Researcher: The target is a DUF3568 domain-containing protein from Flavobacteriaceae: MMVAVSCSTTNSIVPSKYETVSSTTIDNDEYSSIYQILKSNFDDFPEKSNRKINYEKHNEDYSFQIRLKKNHFKMKYSSDKGYNDKINSIKSKIENIVK

The starting binder is a nanobody, numbered sequentially along its chain: QVQLQESGGGLVQPGGSLRLSCAASGSISSDNIMGWYRQTPGNQRELVATISHRGNTYYADSLKGRFTISRENAENTVYLQMNSLKPEDTAIYYCKYIDLEGEDSVIRYWGQGTQVTVSS

Structure prediction before any mutation:
Amino acid sequence: MMVAVSCSTTNSIVPSKYETVSSTTIDNDEYSSIYQILKSNFDDFPEKSNRKINYEKHNEDYSFQIRLKKNHFKMKYSSDKGYNDKINSIKSKIENIVK
Amino acid sequence: QVQLQESGGGLVQPGGSLRLSCAASGSISSDNIMGWYRQTPGNQRELVATISHRGNTYYADSLKGRFTISRENAENTVYLQMNSLKPEDTAIYYCKYIDLEGEDSVIRYWGQGTQVTVSS
């Protein structure tokens, strides 16, 4: 997947081999469903205290970032090793919620 | 298939309390979200509260502190304790069940609704 071409054209950071970016507007029902999915799948996912959540998980296999706001959801994934099965399942469920 | 049976609605005076129940039956999944939504005539259903099978709760901002969602997994039942009720809480309250057990699937079920009327 050649997603990272939008990062730079001249002084580029080398893009990862496997990237996914999702960004969409959401309503309150979608926010709640996304929150519940993420909280159930990551033990360290923040408690909702102010409705804005930034979550990151970085390891040797991949980088995963979530921004969850009252009216917006963004997810970024990158890896040089492949698409992680757990992350893909979470992504697919969230896509079903927001479609 | 999941079937939802709501109960506990009724007429109550301002400041009063009600407890709604929603029992889920059928093909109950081990990974699900249950919740309460409400609807007034001419408006879209709005979120009230959700609870995951693990007990994680979520409340709409305007209702936090007055309403409490809970669940009893042994009976697949979700509850909404509504305290300090106001006339603006008058609505049809719907139970929702979201099945997340499949690796890539999301299946939604709705109850038939139960009327809550807050009037002096």
């Amino acid at each position: 997947m050649m997603v990272a071409v939008s990062c730079s054209t001249t002084n580029s950071i080398v893009p990862s081999k496997y990237e996914t970016v999702s960004s969409t507007t959401i309503d309150n029902d979608e926010y709640s469903s996304i929150y519940q999915i993420l909280k159930s799948n990551f033990d360290d996912f923040p408690e909702k205290s102010n409705r804005k959540i930034n979550y990151e998980k970085h390891n040797e296999d991949y980088s995963f970032q979530i921004r969850l706001k009252k009216n917006h959801f963004k997810m970024k994934y990158s890896s040089d090793k492949g698409y992680n099965d757990k992350i893909n399942s979470i992504k697919s469920k969230i896509e079903n919620i927001v479609k | 298939q999941v079937q939802l049976q709501e109960s506990g609605g009724g007429l109550v005076q301002p400041g009063g309390s009600l407890r709604l129940s929603c029992a889920a039956s059928g093909s109950i999944s081990s990974d699900n979200i249950m919740g309460w939504y409400r609807q007034t005539p001419g408006n879209q259903r709005e979120l009230v509260a959700t609870i995951s099978h693990r007990g994680n709760t979520y409340y709409a901002d305007s209702l936090k502190g007055r309403f409490t969602i809970s669940r009893e997994n042994a009976e697949n039942t979700v509850y909404l304790q509504m305290n300090s009720l106001k006339p603006e809480d008058t609505a049809i309250y719907y139970c929702k069940y979201i099945d997340l057990e499949g690796e890539d699937s999301v299946i939604r079920y709705w109850g038939q609704g139960t009327q809550v009327t807050v009037s002096s």

Where do they meet?

Modeller: CDR2 lies against the target helix carrying S32, Q36 and S40, while CDR3 follows the helical stretch from target S89 to I97. Framework residues reach target D29, K48 and R51. All structures and binding effects here are computed, not measured.

Researcher: How would T50Y change the binder's engagement with the target?

Modeller: It greatly weakens predicted engagement. T50, in CDR2, hydrogen-bonds to target S32 and Q36. With tyrosine, no reliable pose emerges, perhaps because the ring cannot fit there.

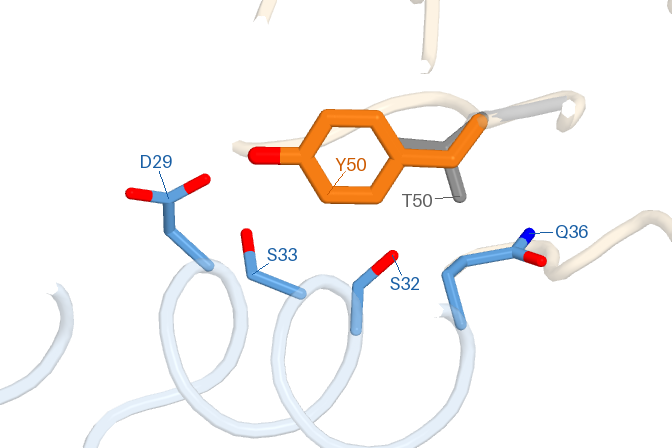
T50Y, laid onto the earlier pose, near target D29, S32, S33 and Q36, with the old side chain gray, the new orange and the target blue. Only one of the repeated predictions is pictured each time, with dashes for its possible hydrogen bonds; some don't hold up in repeat predictions, and the text doesn't count them.

Researcher: What is your best estimate for Y58E?

Modeller: It roughly preserves binding, by this estimate. CDR2's Y58 rests against target Y31, S32, Y35 and K48 and hydrogen-bonds to R51. Glutamate loses the aromatic neighbours but forms salt bridges with K48 and R51, which may compensate. Binder D61 loses its bridge to K48.

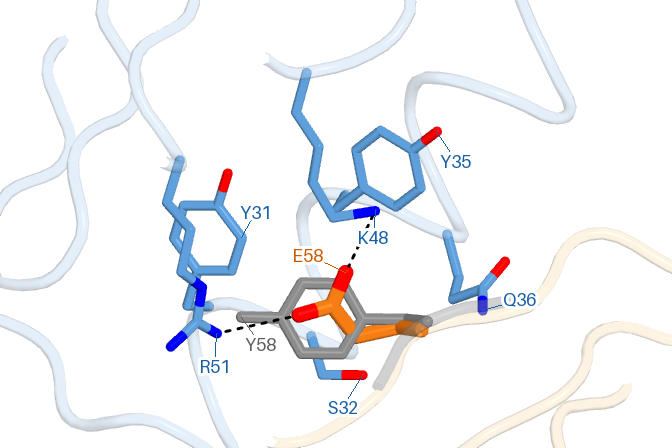
Y58E near target Y31, S32, Y35, K48 and R51.

Researcher: Describe the change in affinity from Y58T.

Modeller: Predicted affinity falls. Threonine hydrogen-bonds to target S32 and touches Y35 and Q36, but misses Y31, K48 and R51. Binder D61 again loses its K48 bridge. Threonine seems to offer neither tyrosine's reach nor glutamate's compensating charge.

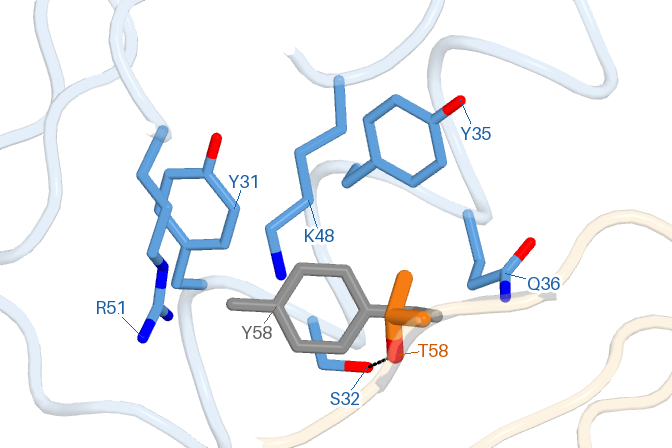
Y58T near target Y31, S32, Y35, Q36, K48 and R51.

Researcher: Characterise the effect of L100S.

Modeller: Very unfavourable: modelled binding suffers badly. In CDR3, L100 leans on target I37, and its backbone hydrogen-bonds to target K93. Serine yields no dependable pose, suggesting that the hydrophobic side chain matters.

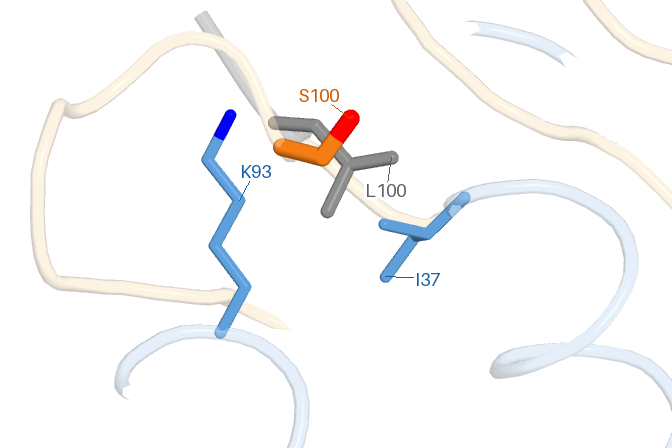
L100S near target I37 and K93.

Researcher: Do T50A, I51L and I98P together improve or spoil binding?

Modeller: They are predicted to spoil it severely, and the binder's placement becomes uncertain. Alanine removes the hydroxyl at 50, while binder I51 and I98 only grazed target Q36 and S33, respectively. Proline could distort CDR3, but no single edit can be blamed.

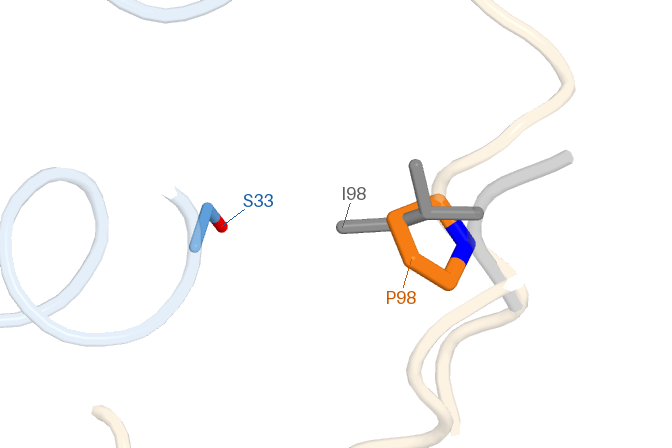
I98P, laid onto the earlier pose, near target S33.

Researcher: Would ordering Y59R give me a better binder?

Modeller: No, a worse one is expected. CDR2's Y59 only brushes target K48 and R51. Arginine makes no lasting contact, and binder D61 loses its K48 bridge. Positive charge may be unwelcome near that basic pair.

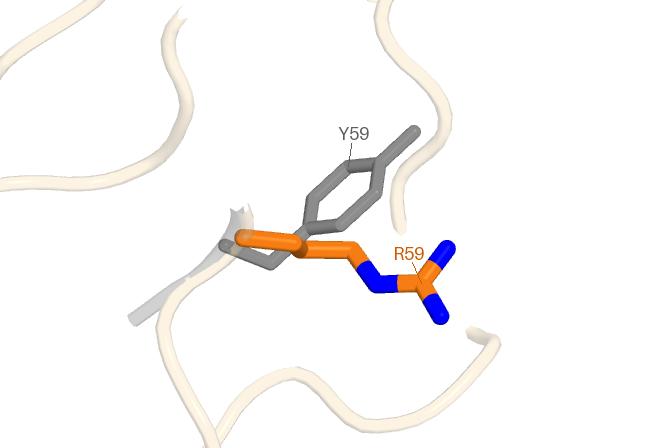
Y59R, with no target residue close enough to draw.

Researcher: How would R54K, N56D and S105R change engagement?

Modeller: They strengthen predicted engagement, and all three enter the baseline. In CDR2, K54 keeps arginine's hold on target S40 but loses the bridge to D43. D56 keeps its backbone bond to target Q36 and adds a salt bridge to K39, despite the like charge of nearby E47. CDR3's R105 merely grazes target K93. The new bridge is a plausible cause, but it is not isolated.

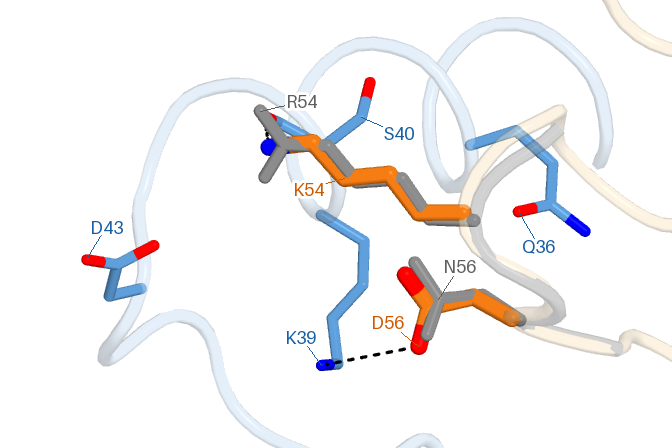
N56D and R54K near target Q36, K39, S40 and D43.

Researcher: What is your estimate for K54R, D56N and D104Y?

Modeller: They weaken binding, by this estimate. Reverting 54 and 56 forfeits the bridge to target K39 without recovering the one to D43. In CDR3, Y104 touches target S92 where aspartate hydrogen-bonded to it. Either loss could contribute.

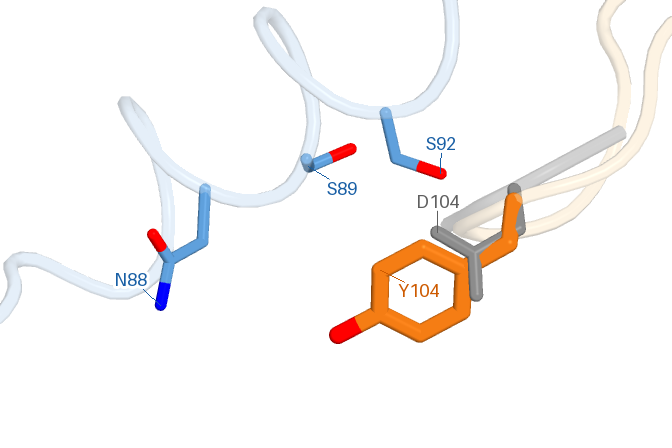
D104Y near target N88, S89 and S92.

Researcher: Describe the change from I33L, K54T and E103S.

Modeller: Predicted affinity falls. CDR1's L33 keeps target Q36 and adds S33, but T54 lets go of target S40, probably being too short. In CDR3, S103 retains the backbone bond to target S89 but loses glutamate's packing there. Their shares cannot be separated.

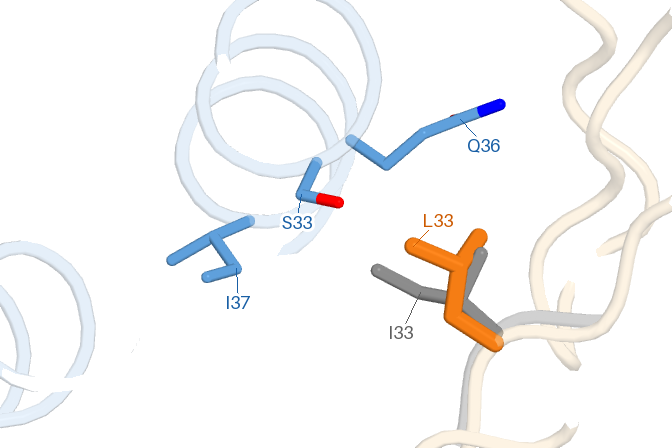
I33L near target S33, Q36 and I37.

Researcher: Characterise the effect of T50H, G102W and V106N.

Modeller: Strongly unfavourable in the prediction, with no trustworthy pose. Histidine crowds position 50, tryptophan replaces a CDR3 glycine whose backbone bonds to target K93, and polar asparagine replaces a valine nestled against target K93, N96 and I97. Any of them could be responsible.

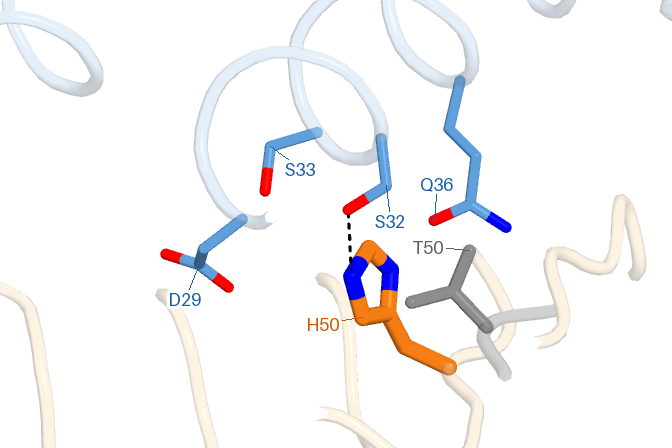
T50H near target D29, S32, S33 and Q36.

Researcher: Does I98L tend to improve or spoil binding?

Modeller: It tends to spoil predicted binding. This CDR3 isoleucine hardly touches target S33. Leucine reaches target I97, but binder R108 loses its hydrogen bond to that residue's backbone. The new contact may come at its neighbour's expense.

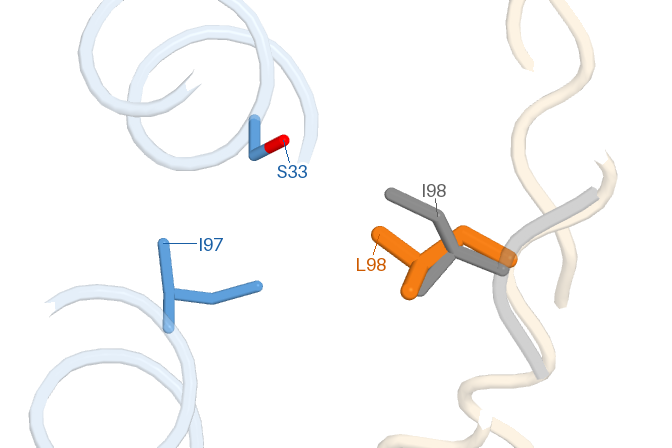
I98L near target S33 and I97.

Researcher: Would ordering Y58L, K96Y and I98H give me a better binder?

Modeller: No, a much worse one is expected, with no convincing pose. Binder 58 loses the ring lying against target Y31 and Y35, and binder 96, in CDR3, loses the charge pairing with target D29. Histidine also changes the shape at 98, so the cause stays open.

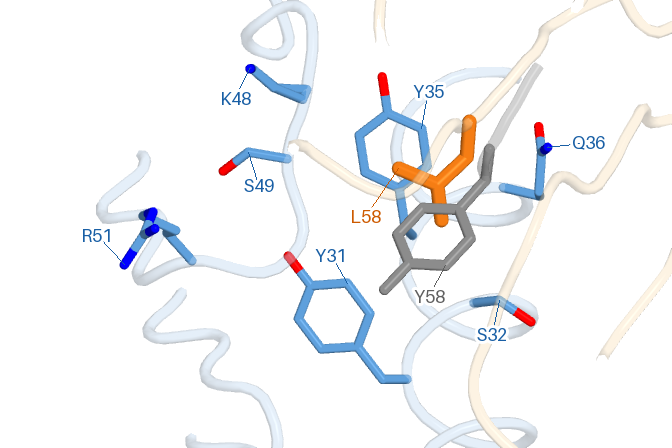
Y58L near target Y31, S32, Y35, K48 and R51.

Researcher: How would D31A, I33V and L100I change engagement?

Modeller: They sharply weaken predicted engagement. The pose shifts, and none of the three keeps a stable contact. CDR1 loses the salt bridge from its D31 to target K93 and its packing on target Q36, while position 100 leaves target I37 and K93.

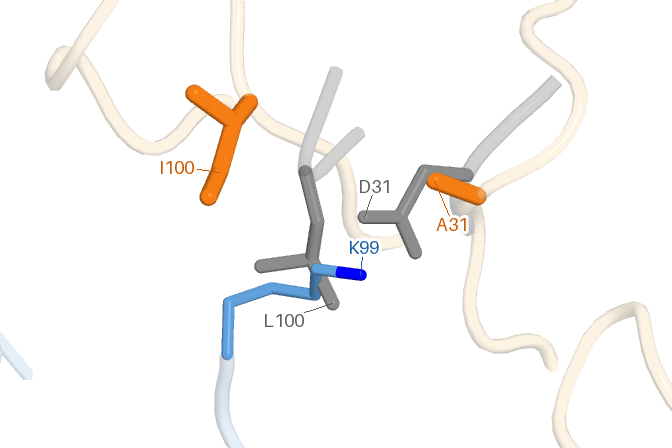
L100I and D31A with target K99, the earlier binder laid onto the new pose.

Researcher: What is your estimate for T50L?

Modeller: It weakens binding greatly, by this estimate, leaving no reliable pose. Leucine is larger than threonine and has no hydroxyl for target S32 and Q36. Together with the tyrosine result, this suggests a tight, polar spot.

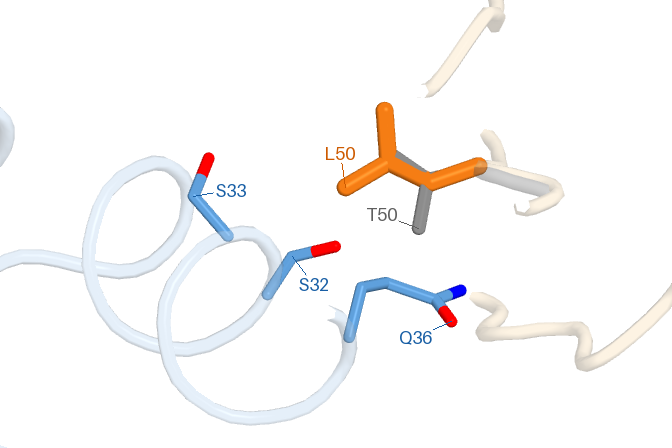
T50L, laid onto the earlier pose, near target S32, S33 and Q36.

Researcher: Describe the change from T57S, L100I and R108K.

Modeller: Predicted affinity falls. CDR2's position 57 stays marginal. I100 keeps target K93 but loses I37, and K108 holds target I97 but drops the bond to N96's backbone. Binder D31 also loses its K93 bridge. Leucine's shape may suit I37 better, though L100I is not tested alone.

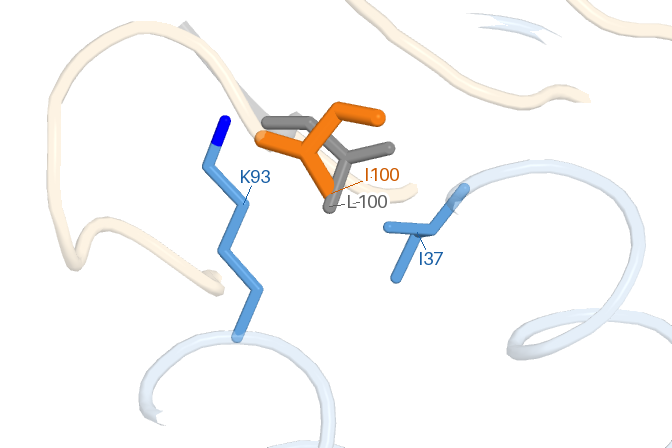
L100I near target I37 and K93.

Researcher: Characterise the effect of E103R.

Modeller: Favourable: modelled binding improves, and the edit joins the baseline. Glutamate rested on target S89. Arginine keeps the backbone bond to S89 and adds a salt bridge to target D85. Its length and positive charge probably explain the gain.

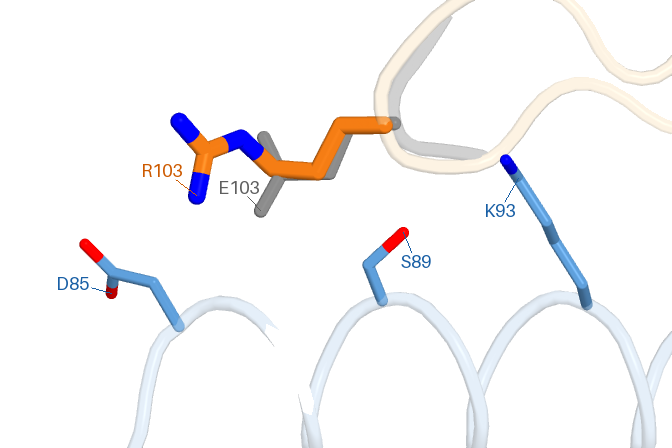
E103R near target D85, S89 and K93.

Researcher: Do K54V, D56N and E101L improve or spoil binding?

Modeller: They spoil predicted binding badly. V54 scarcely reaches target S40, and N56 gives up the bridge to target K39. CDR3's position 101 has no consistent contact either way, yet neighbouring G102 and R103 lose their backbone bonds to target K93 and S89. The direct contacts don't explain that disturbance.

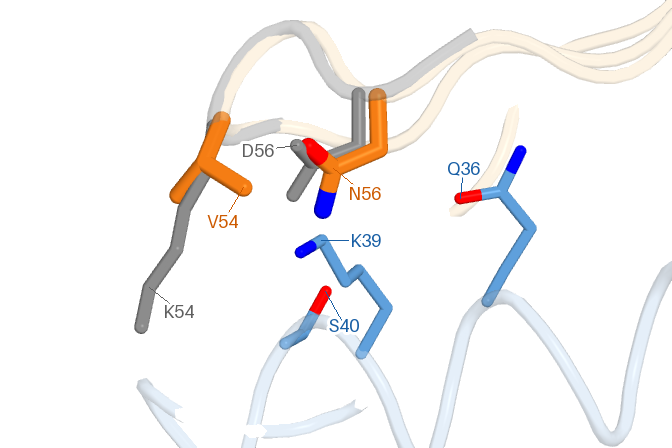
D56N and K54V near target Q36, K39 and S40.

Researcher: Which design comes out best?

Modeller: The one carrying R54K, N56D, S105R and E103R. Its predicted binding is far better than the start's, with moderate confidence in the interface. Its sequence is: QVQLQESGGGLVQPGGSLRLSCAASGSISSDNIMGWYRQTPGNQRELVATISHKGDTYYADSLKGRFTISRENAENTVYLQMNSLKPEDTAIYYCKYIDLEGRDRVIRYWGQGTQVTVSS

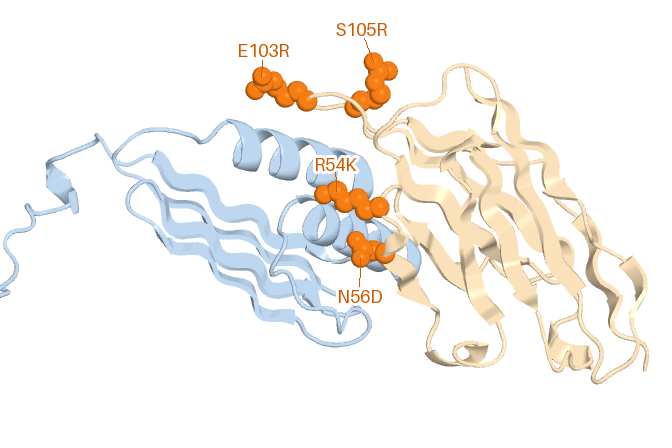
The final complex, target pale blue and binder pale orange, with side chains that differ from the start as orange spheres.

Researcher: What does this target want from a binder?

Modeller: The predictions favour a small hydroxyl side chain at binder 50, facing target S32 and Q36, and leucine at 100 against target I37. Position 58 takes tyrosine or, about equally well in the starting design, glutamate.

They also favour matched charges, most clearly arginine at 103 for target D85. Less directly supported are aspartate at 56 for target K39, aspartate at 31 for target K93, lysine at 96 for target D29, and a long side chain at 54 for target S40.

They favour keeping CDR3's backbone bonds along target S89, K93 and N96, and avoiding bulk at 50, serine at 100, threonine at 58, arginine at 59 and leucine at 98.